Q: The target is a DUF1064 domain-containing protein from an unclassified Nitrospira, possibly just one domain of it: MKTYNLKTEYNWRGDVAELLAKHRYGAKRTEGYDFRKEPDLSPKENALLKRLWKSIDLYKCDESGQLEIYEVKAKTFGVSRRSDITSSSLAAYQQALAQNIKVHSVTVTFHDNWEVSFVIEDFDATKFRVNDGGHYRRDLLSA

The starting binder is a nanobody of 113 residues: DVQLVESGGGLVQPGGSLRLSCAASESISSALFMAWYRQGPGEQRELVAVIFGNEIAAYADSVKGRFTISRDNAKNMVYLLMSNLRPEDTAVYYCNRGGRDPWGQGTQVTVSS

In silico complex, binder last:
């Protein structure tokens, strides 16, 4: 079980947001992806996940066997937040879109009273640009 | 109405240990998170620990490394194992489901020599 300090470890909200989104949308984490446990995915979809699982947050195979992918971001209510993404993750989501896989963008907002709210929308790569504020600079040609 | 009953508090020496329990009157297996709060004399209630599913726990800085939150969905129980207790841990401890009502009556923890 992962443990976090509530005051000093910003990334715990990201991990909690992924857990909450996983439950909310009936998805699975891509960490530790094992194609043998996904008999309903096509060989092409399995090859995609095997290649990209480190760069993708969540996935789901719906009842028709179609793969869906989820990008999850955490936000604190009333605080402006830039949505940062690595170039490898951006490229992974663009590859999924190019293969007609539905890619969702989920924002999980934490409120002061430990309530959460969810916004789900289509992933839009055009909203991202290079981040130079002490975060990774990304090669846009890879995107 | 879901009722939450805290227990396991008491008087303990500094450096001692206690295990708090929270019994829920209904199933908590669908609750996304369960938490422990505390309220010291003349203080506002503060969050000390939260557990999300059985996978992720988060702690206030003042208790991390000393307190452990856990849950047993089969028994409808939430626990707080407190170790290396200090006088400043003296408070009424409350269990909470999902950060909302209802609140239990709490259990008093007093750390004094």
């Amino acid at each position: 079980m992962k443990t976090y300090n509530l005051k000093t470890e910003y990334n715990w909200r990201g991990d909690v947001a992924e857990l909450l989104a996983k439950h909310r949308y009936g998805a699975k984490r891509t960490e530790g992806y094992d194609f043998r446990k996904e008999p309903d995915l096509s060989p092409k979809e399995n090859a995609l996940l095997k290649r990209l699982w480190k760069s993708i947050d969540l996935y789901k195979c719906d009842e028709s066997g179609q793969l869906e992918i989820y990008e999850v971001k955490a936000k604190t209510f009333g605080v402006s937040r830039r949505s940062d993404i690595t170039s490898s993750s951006l490229a992974a989501y663009q590859q999924a879109l190019a293969q007609n896989i539905k890619v969702h963008s989920v924002t999980v907002t934490f409120h002061d009273n430990w309530e959460v709210s969810f916004v789900i929308e289509d992933f839009d790569a055009t909203k991202f640009r290079v981040n130079d504020g002490g975060h990774y600079r990304r090669d846009l040609l890879s995107a | 109405d879901v009722q939450l009953v805290e227990s396991g508090g008491g008087l303990v020496q500094p450096g001692g240990s206690l295990r708090l329990s929270c019994a829920a009157s209904e199933s908590i297996s669908s609750a996304l998170f369960m938490a422990w709060y505390r309220q010291g004399p003349g203080e506002q209630r503060e969050l000390v620990a939260v557990i999300f599913g059985n996978e992720i726990a988060a702690y206030a800085d003042s208790v991390k490394g000393r307190f452990t939150i856990s849950r047993d969905n089969a028994k409808n129980m939430v626990y707080l194992l407190m170790s290396n207790l200090r006088p400043e841990d003296t408070a009424v401890y409350y269990c909470n489901r999902g950060g909302r009502d209802p609140w239990g009556q709490g259990t008093q923890v007093t750390v004094s020599s």

With each chain numbered sequentially, how does this design sit on the target?

A: It has no reliably predicted position there. Every structure and binding outcome here comes from computation, and none has been measured. Each mutant is compared with the template, the best design so far, which at first is this nanobody.

Q: What happens with Val50His in the binder's CDR2 and Arg100Glu in its CDR3?

A: Predicted binding is essentially unchanged. A hydrophobic side chain turns polar and a charge is reversed, but the nanobody still finds no definite place on the target. The starting design remains the template.

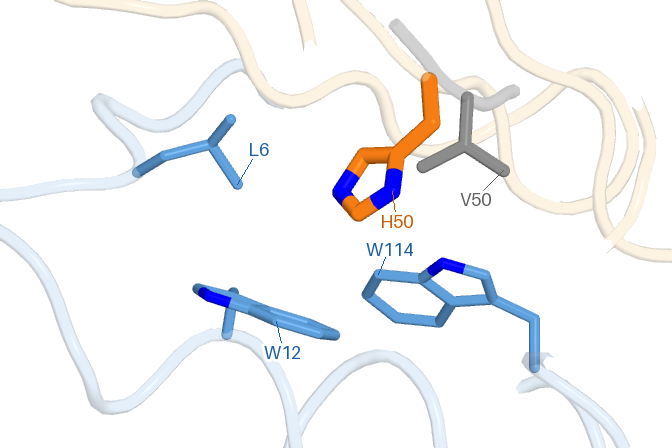
Val50His with the target's Leu6, Trp12 and Trp114; close-ups show old side chains in gray, new ones in orange and target residues in blue. The close-ups each come from a single predicted structure, whose polar contacts are dashed; the text counts only contacts that most of the models share.

Q: And Ile51Tyr in CDR2 with Arg100Tyr?

A: This mutant has weaker predicted binding and is dropped. Its placement is as uncertain as the template's, so no contacts explain the effect of the aromatic rings.

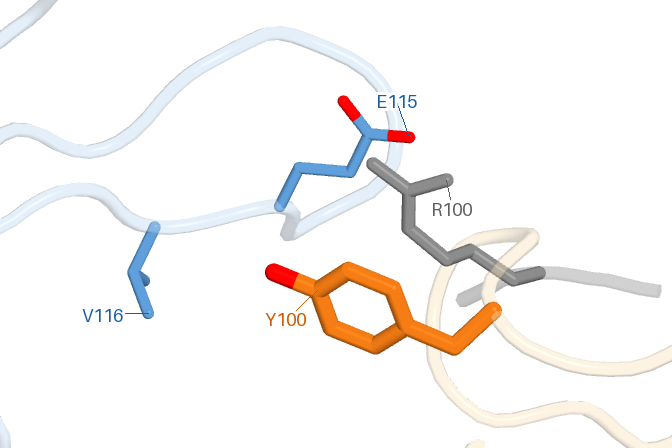
Arg100Tyr with the target's Glu115 and Val116.

Q: What about Phe52Asp and Ala57Glu, both in CDR2?

A: Binding is predicted to be weaker, so the template stays. The pair replaces nonpolar side chains with negative charges, but without a dependable pose, the loss cannot be traced to either.

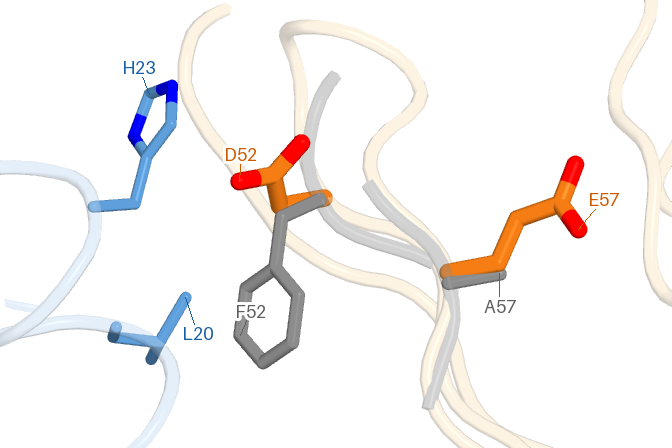
Phe52Asp and Ala57Glu with the target's Leu20 and His23, the old binder overlaid on the new pose.

Q: How does Gly98Ala in CDR3 fare?

A: Predicted binding is stronger, and this becomes the template. The nanobody now settles into a defined position, with Ala98 just grazing the target's Asn113 and Trp114. So light a touch hardly explains the gain; replacing flexible glycine may also steady the loop.

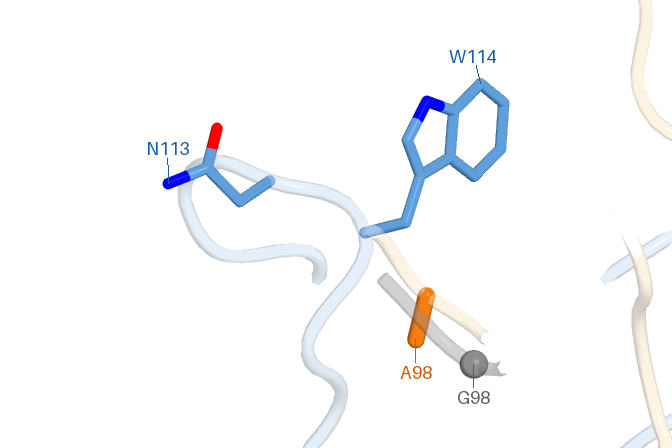
Gly98Ala with the target's Asn113 and Trp114.

Q: What comes of Ala58Val in CDR2 together with Ala98Leu?

A: The pair gives stronger predicted binding and is carried forward. Val58 keeps alanine's contacts with the target's Tyr4 and Leu6 and also reaches Trp12, plausibly filling that hydrophobic patch better. Leu98 rests against the target's Trp114, which alanine only brushed.

Elsewhere, the binder's framework residue Asp61 gains hydrogen bonds to the target backbone at Leu6, Lys7 and Thr8, while the binder's Phe33 and Leu47 lose touch with Trp114 and Leu6 respectively. Neither substitution can be credited alone.

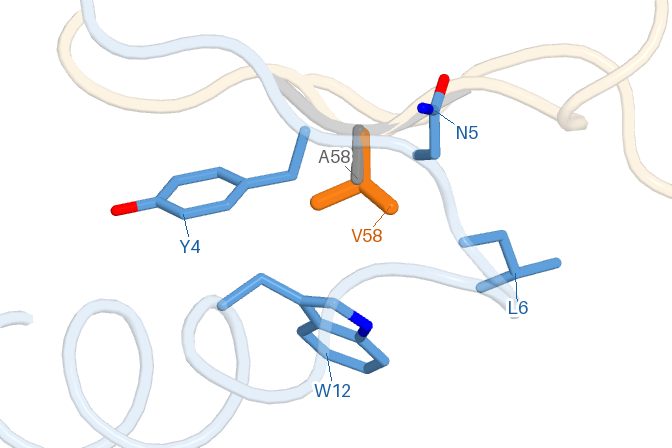
Ala58Val with the target's Tyr4, Asn5, Leu6 and Trp12.

Q: What do Leu32Asn in CDR1 and Ile51Phe do?

A: They make predicted binding weaker and are not kept. Leu32 lies against the target's His23, whereas the polar asparagine scarcely reaches it. Position 51 touches the target's Met1 with either side chain. Lost packing at 32 is a plausible cause, though the bulkier Phe51 may contribute.

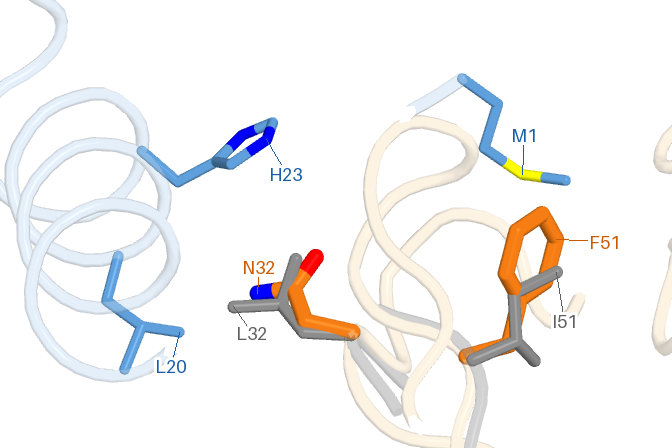
Leu32Asn and Ile51Phe with the target's Met1, Leu20 and His23.

Q: How about Phe52Ile, with Leu98Ala restoring the alanine?

A: Predicted binding comes out stronger, making this the new template. Phe52 touched the target's Val16 and Trp114; Ile52 sits against Val16 and Leu19, both in a helix. Ala98 still meets Trp114, and the binder's Phe33, Val50 and Val58 now touch it too. The smaller side chains may let their neighbours close around that tryptophan, although their separate effects are unknown.

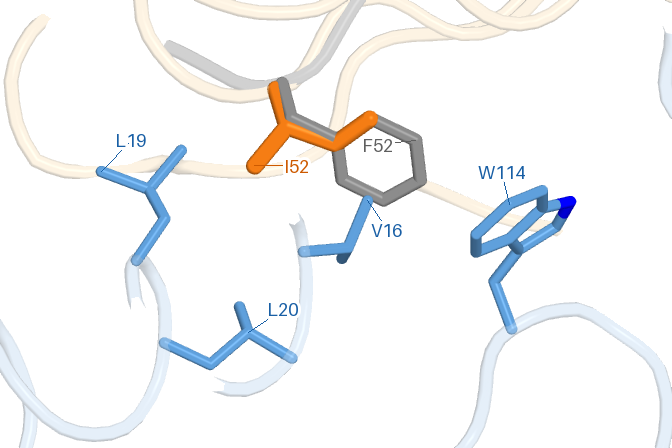
Phe52Ile with the target's Val16, Leu19, Leu20 and Trp114.

Q: What is the effect of Ile56Trp in CDR2?

A: Predicted binding is much weaker, and the template keeps isoleucine. Ile56 nestles between the target's Tyr4, on a strand, and Asp15, Val16 and Leu19, on the helix. With tryptophan, the nanobody can no longer be placed reliably, which suggests that the large ring does not fit this space.

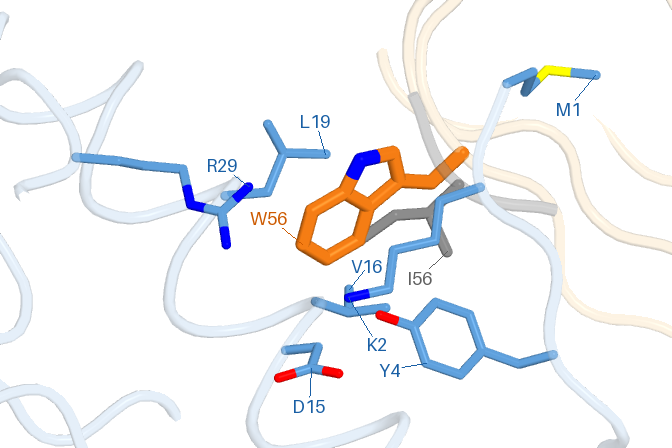
Ile56Trp with the target's Tyr4, Asp15, Val16 and Leu19.

Q: And Ile52Phe combined with Glu55Val in CDR2?

A: This mutant is far weaker in predicted binding and is set aside. Phe52 again touches the target's Val16 and Trp114, giving up Leu19. Val55 keeps glutamate's main-chain hydrogen bond to the target's Lys2 and its contact with Leu19. The binder's Leu32 and Ala57 even gain contacts, with Leu20 and Met1 respectively.

The contacts leave the size of the drop unexplained. It fits a preference for isoleucine at 52, but losing the glutamate could matter as well.

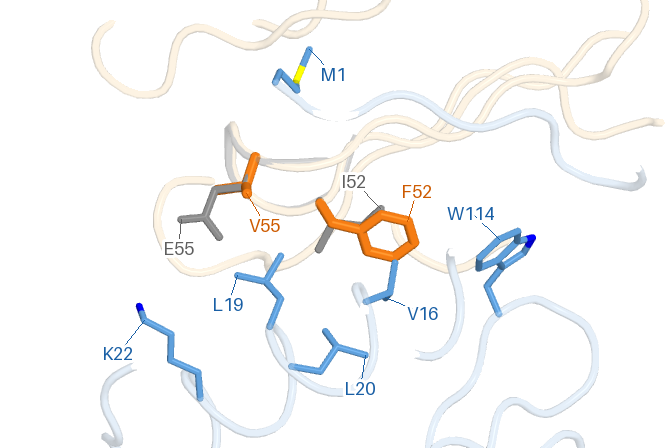
Ile52Phe and Glu55Val with the target's Val16, Leu19, Lys22 and Trp114.

Q: What does Arg100His do by itself?

A: Predicted binding stays about level, and the template is unchanged. Arg100 has no consistent partner on the target, while histidine leans against the target's Glu115. That contact appears to add little.

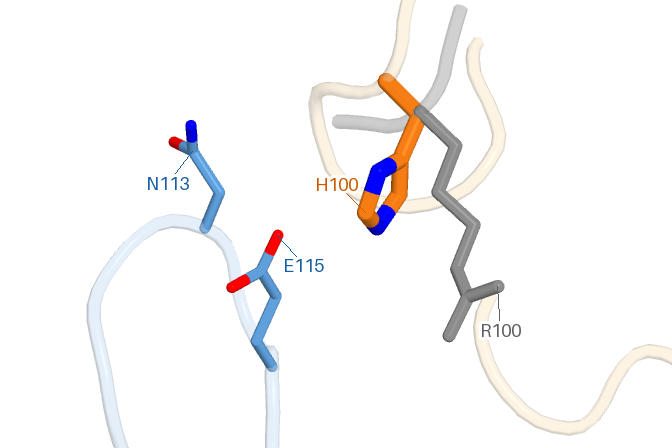
Arg100His with the target's Asn113 and Glu115.

Q: What happens with Ala57Pro?

A: Binding is predicted to be much weaker, so alanine stays. The backbone of Ala57 hydrogen-bonds to that of the target's Lys2 and Tyr4, as neighbouring strands do in a sheet. With proline, the defined pose disappears. Proline has no amide hydrogen to donate and restricts the backbone, so it probably breaks this pairing.

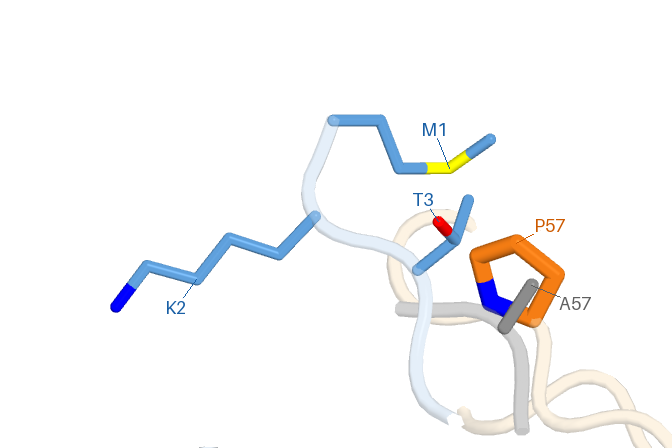
Ala57Pro with the target's Met1, Lys2 and Thr3.

Q: How do Phe33Tyr in CDR1 and Ile52Leu fare?

A: Together they leave predicted binding far weaker, and both are discarded. Tyr33 retains phenylalanine's contacts with the target's Leu20 and Trp114 and adds a hydrogen bond to the Trp114 backbone. Leu52 keeps the target's Val16 but trades Leu19 for Leu20.

The binder's Leu32, Ala57 and Lys64 also gain contacts, so the loss is not obvious from the interface. Burying a hydroxyl or changing the branching at 52 might cost more than these additions repay.

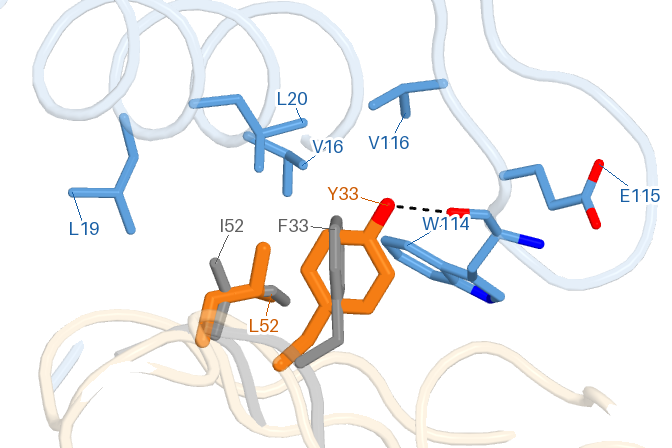
Phe33Tyr and Ile52Leu with the target's Val16, Leu19, Leu20 and Trp114.

Q: What about Ala57His?

A: Predicted binding is much weaker, and the template stands. Histidine preserves the backbone bonds to the target's Lys2 and Tyr4 and adds contact with Met1 and Thr3, but the binder's Ile51 loses Met1. The ring may crowd the paired strands, so intact backbone bonds seem insufficient on their own.

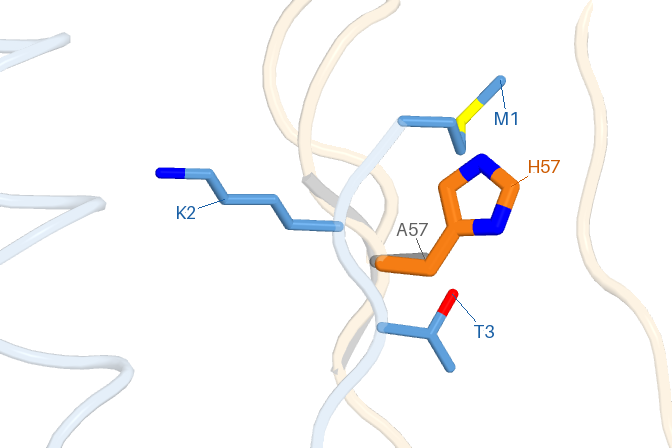
Ala57His with the target's Met1, Lys2 and Thr3.

Q: And Ala57Ile with Ala98Glu?

A: The prediction is weaker binding, so neither is kept. Like histidine, Ile57 holds the backbone bonds and touches the target's Met1 and Thr3, while the binder's Ile51 loses Met1. Glu98 only skims the target's Trp114 and Glu115, whereas alanine sat against the tryptophan.

The surroundings shift too: the binder's Leu32 reaches Arg24 and Phe118, its Phe33 swaps Leu20 for Val116, and its Val58 loses Trp12. Bulk at 57, a negative charge near the target's Glu115, or both could be responsible.

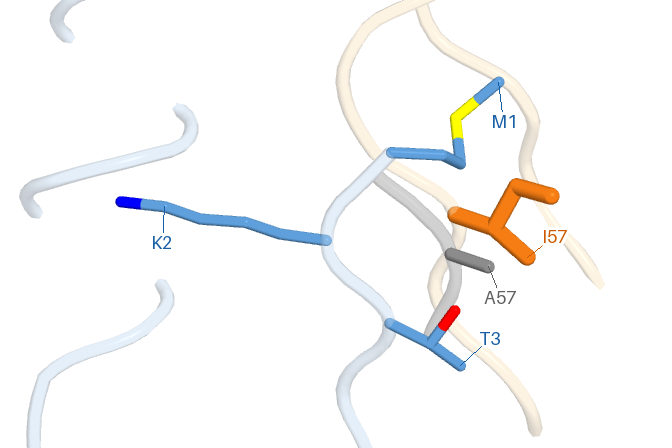
Ala57Ile with the target's Met1, Lys2 and Thr3.

Q: What comes of Phe33Ile with Arg100His?

A: Predicted binding is stronger, and the mutant becomes the template. Ile33 touches the target's Leu20 and Trp114, as phenylalanine did, and the binder's Leu32 now reaches Leu20 too. His100, like arginine, makes no lasting contact. Since Arg100His alone made little difference on the same template, Phe33Ile is the likelier source of the gain, perhaps because a compact side chain fits this hydrophobic surface better.

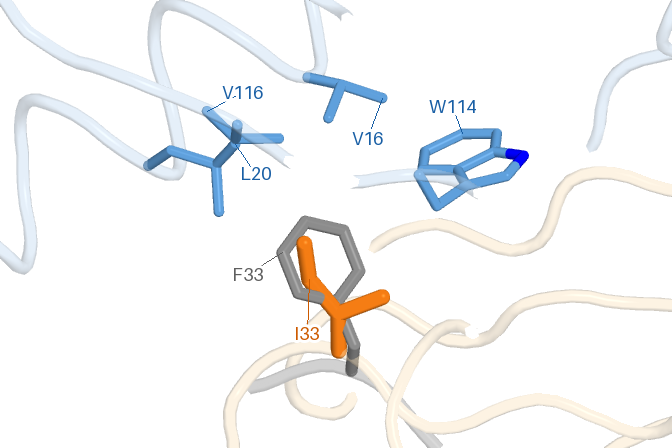
Phe33Ile with the target's Val16, Leu20, Trp114 and Val116.

Q: Which design is best overall?

A: That last mutant, which differs from the start by Phe33Ile, Phe52Ile, Ala58Val, Gly98Ala and Arg100His. Its predicted binding is far stronger than the starting design's, though the modelled interface is only moderately certain.

Its sequence is: DVQLVESGGGLVQPGGSLRLSCAASESISSALIMAWYRQGPGEQRELVAVIIGNEIAVYADSVKGRFTISRDNAKNMVYLLMSNLRPEDTAVYYCNRAGHDPWGQGTQVTVSS

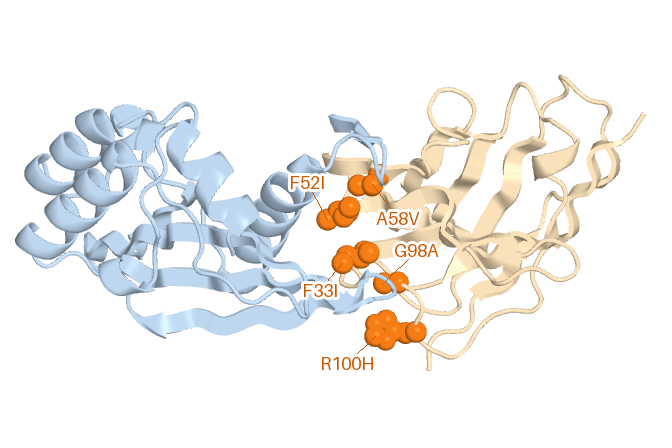
The whole final complex, with the target in pale blue, the binder in pale orange and side chains that differ from the start as orange spheres.

Q: So what does this target want from a binder?

A: The predictions favor a CDR2 that runs alongside the target's first strand, with the binder's Glu55, Ala57 and Tyr59 bonding backbone to backbone with Lys2, Tyr4 and Leu6. The framework extends this contact: Asp61 hydrogen-bonds to the target's Leu6, Lys7 and Thr8, and Lys64 forms a salt bridge with its Glu9. These framework residues were never varied.

Beside that pairing, the predictions favor modestly sized hydrophobic side chains. The binder's Leu32, Ile33, Ile52 and Ile56 cover the helical face bearing Val16, Leu19, Leu20 and His23, while its Val58 meets Tyr4, Leu6 and Trp12. The target's Trp114 is surrounded by the binder's Ile33, Leu47, Val50, Ile52, Val58 and Ala98. Alanine suits both 57 and 98, and position 100 seems to contribute little.

The clearest things to avoid are proline or histidine at 57, tryptophan at 56 and glycine at 98. Aromatic rings at 33, 51 and 52, asparagine at 32, valine at 55, leucine at 52 and glutamate at 98 also look unfavorable, though that evidence comes from paired substitutions. Throughout, the predictions appear to favor a close fit over extra contacts.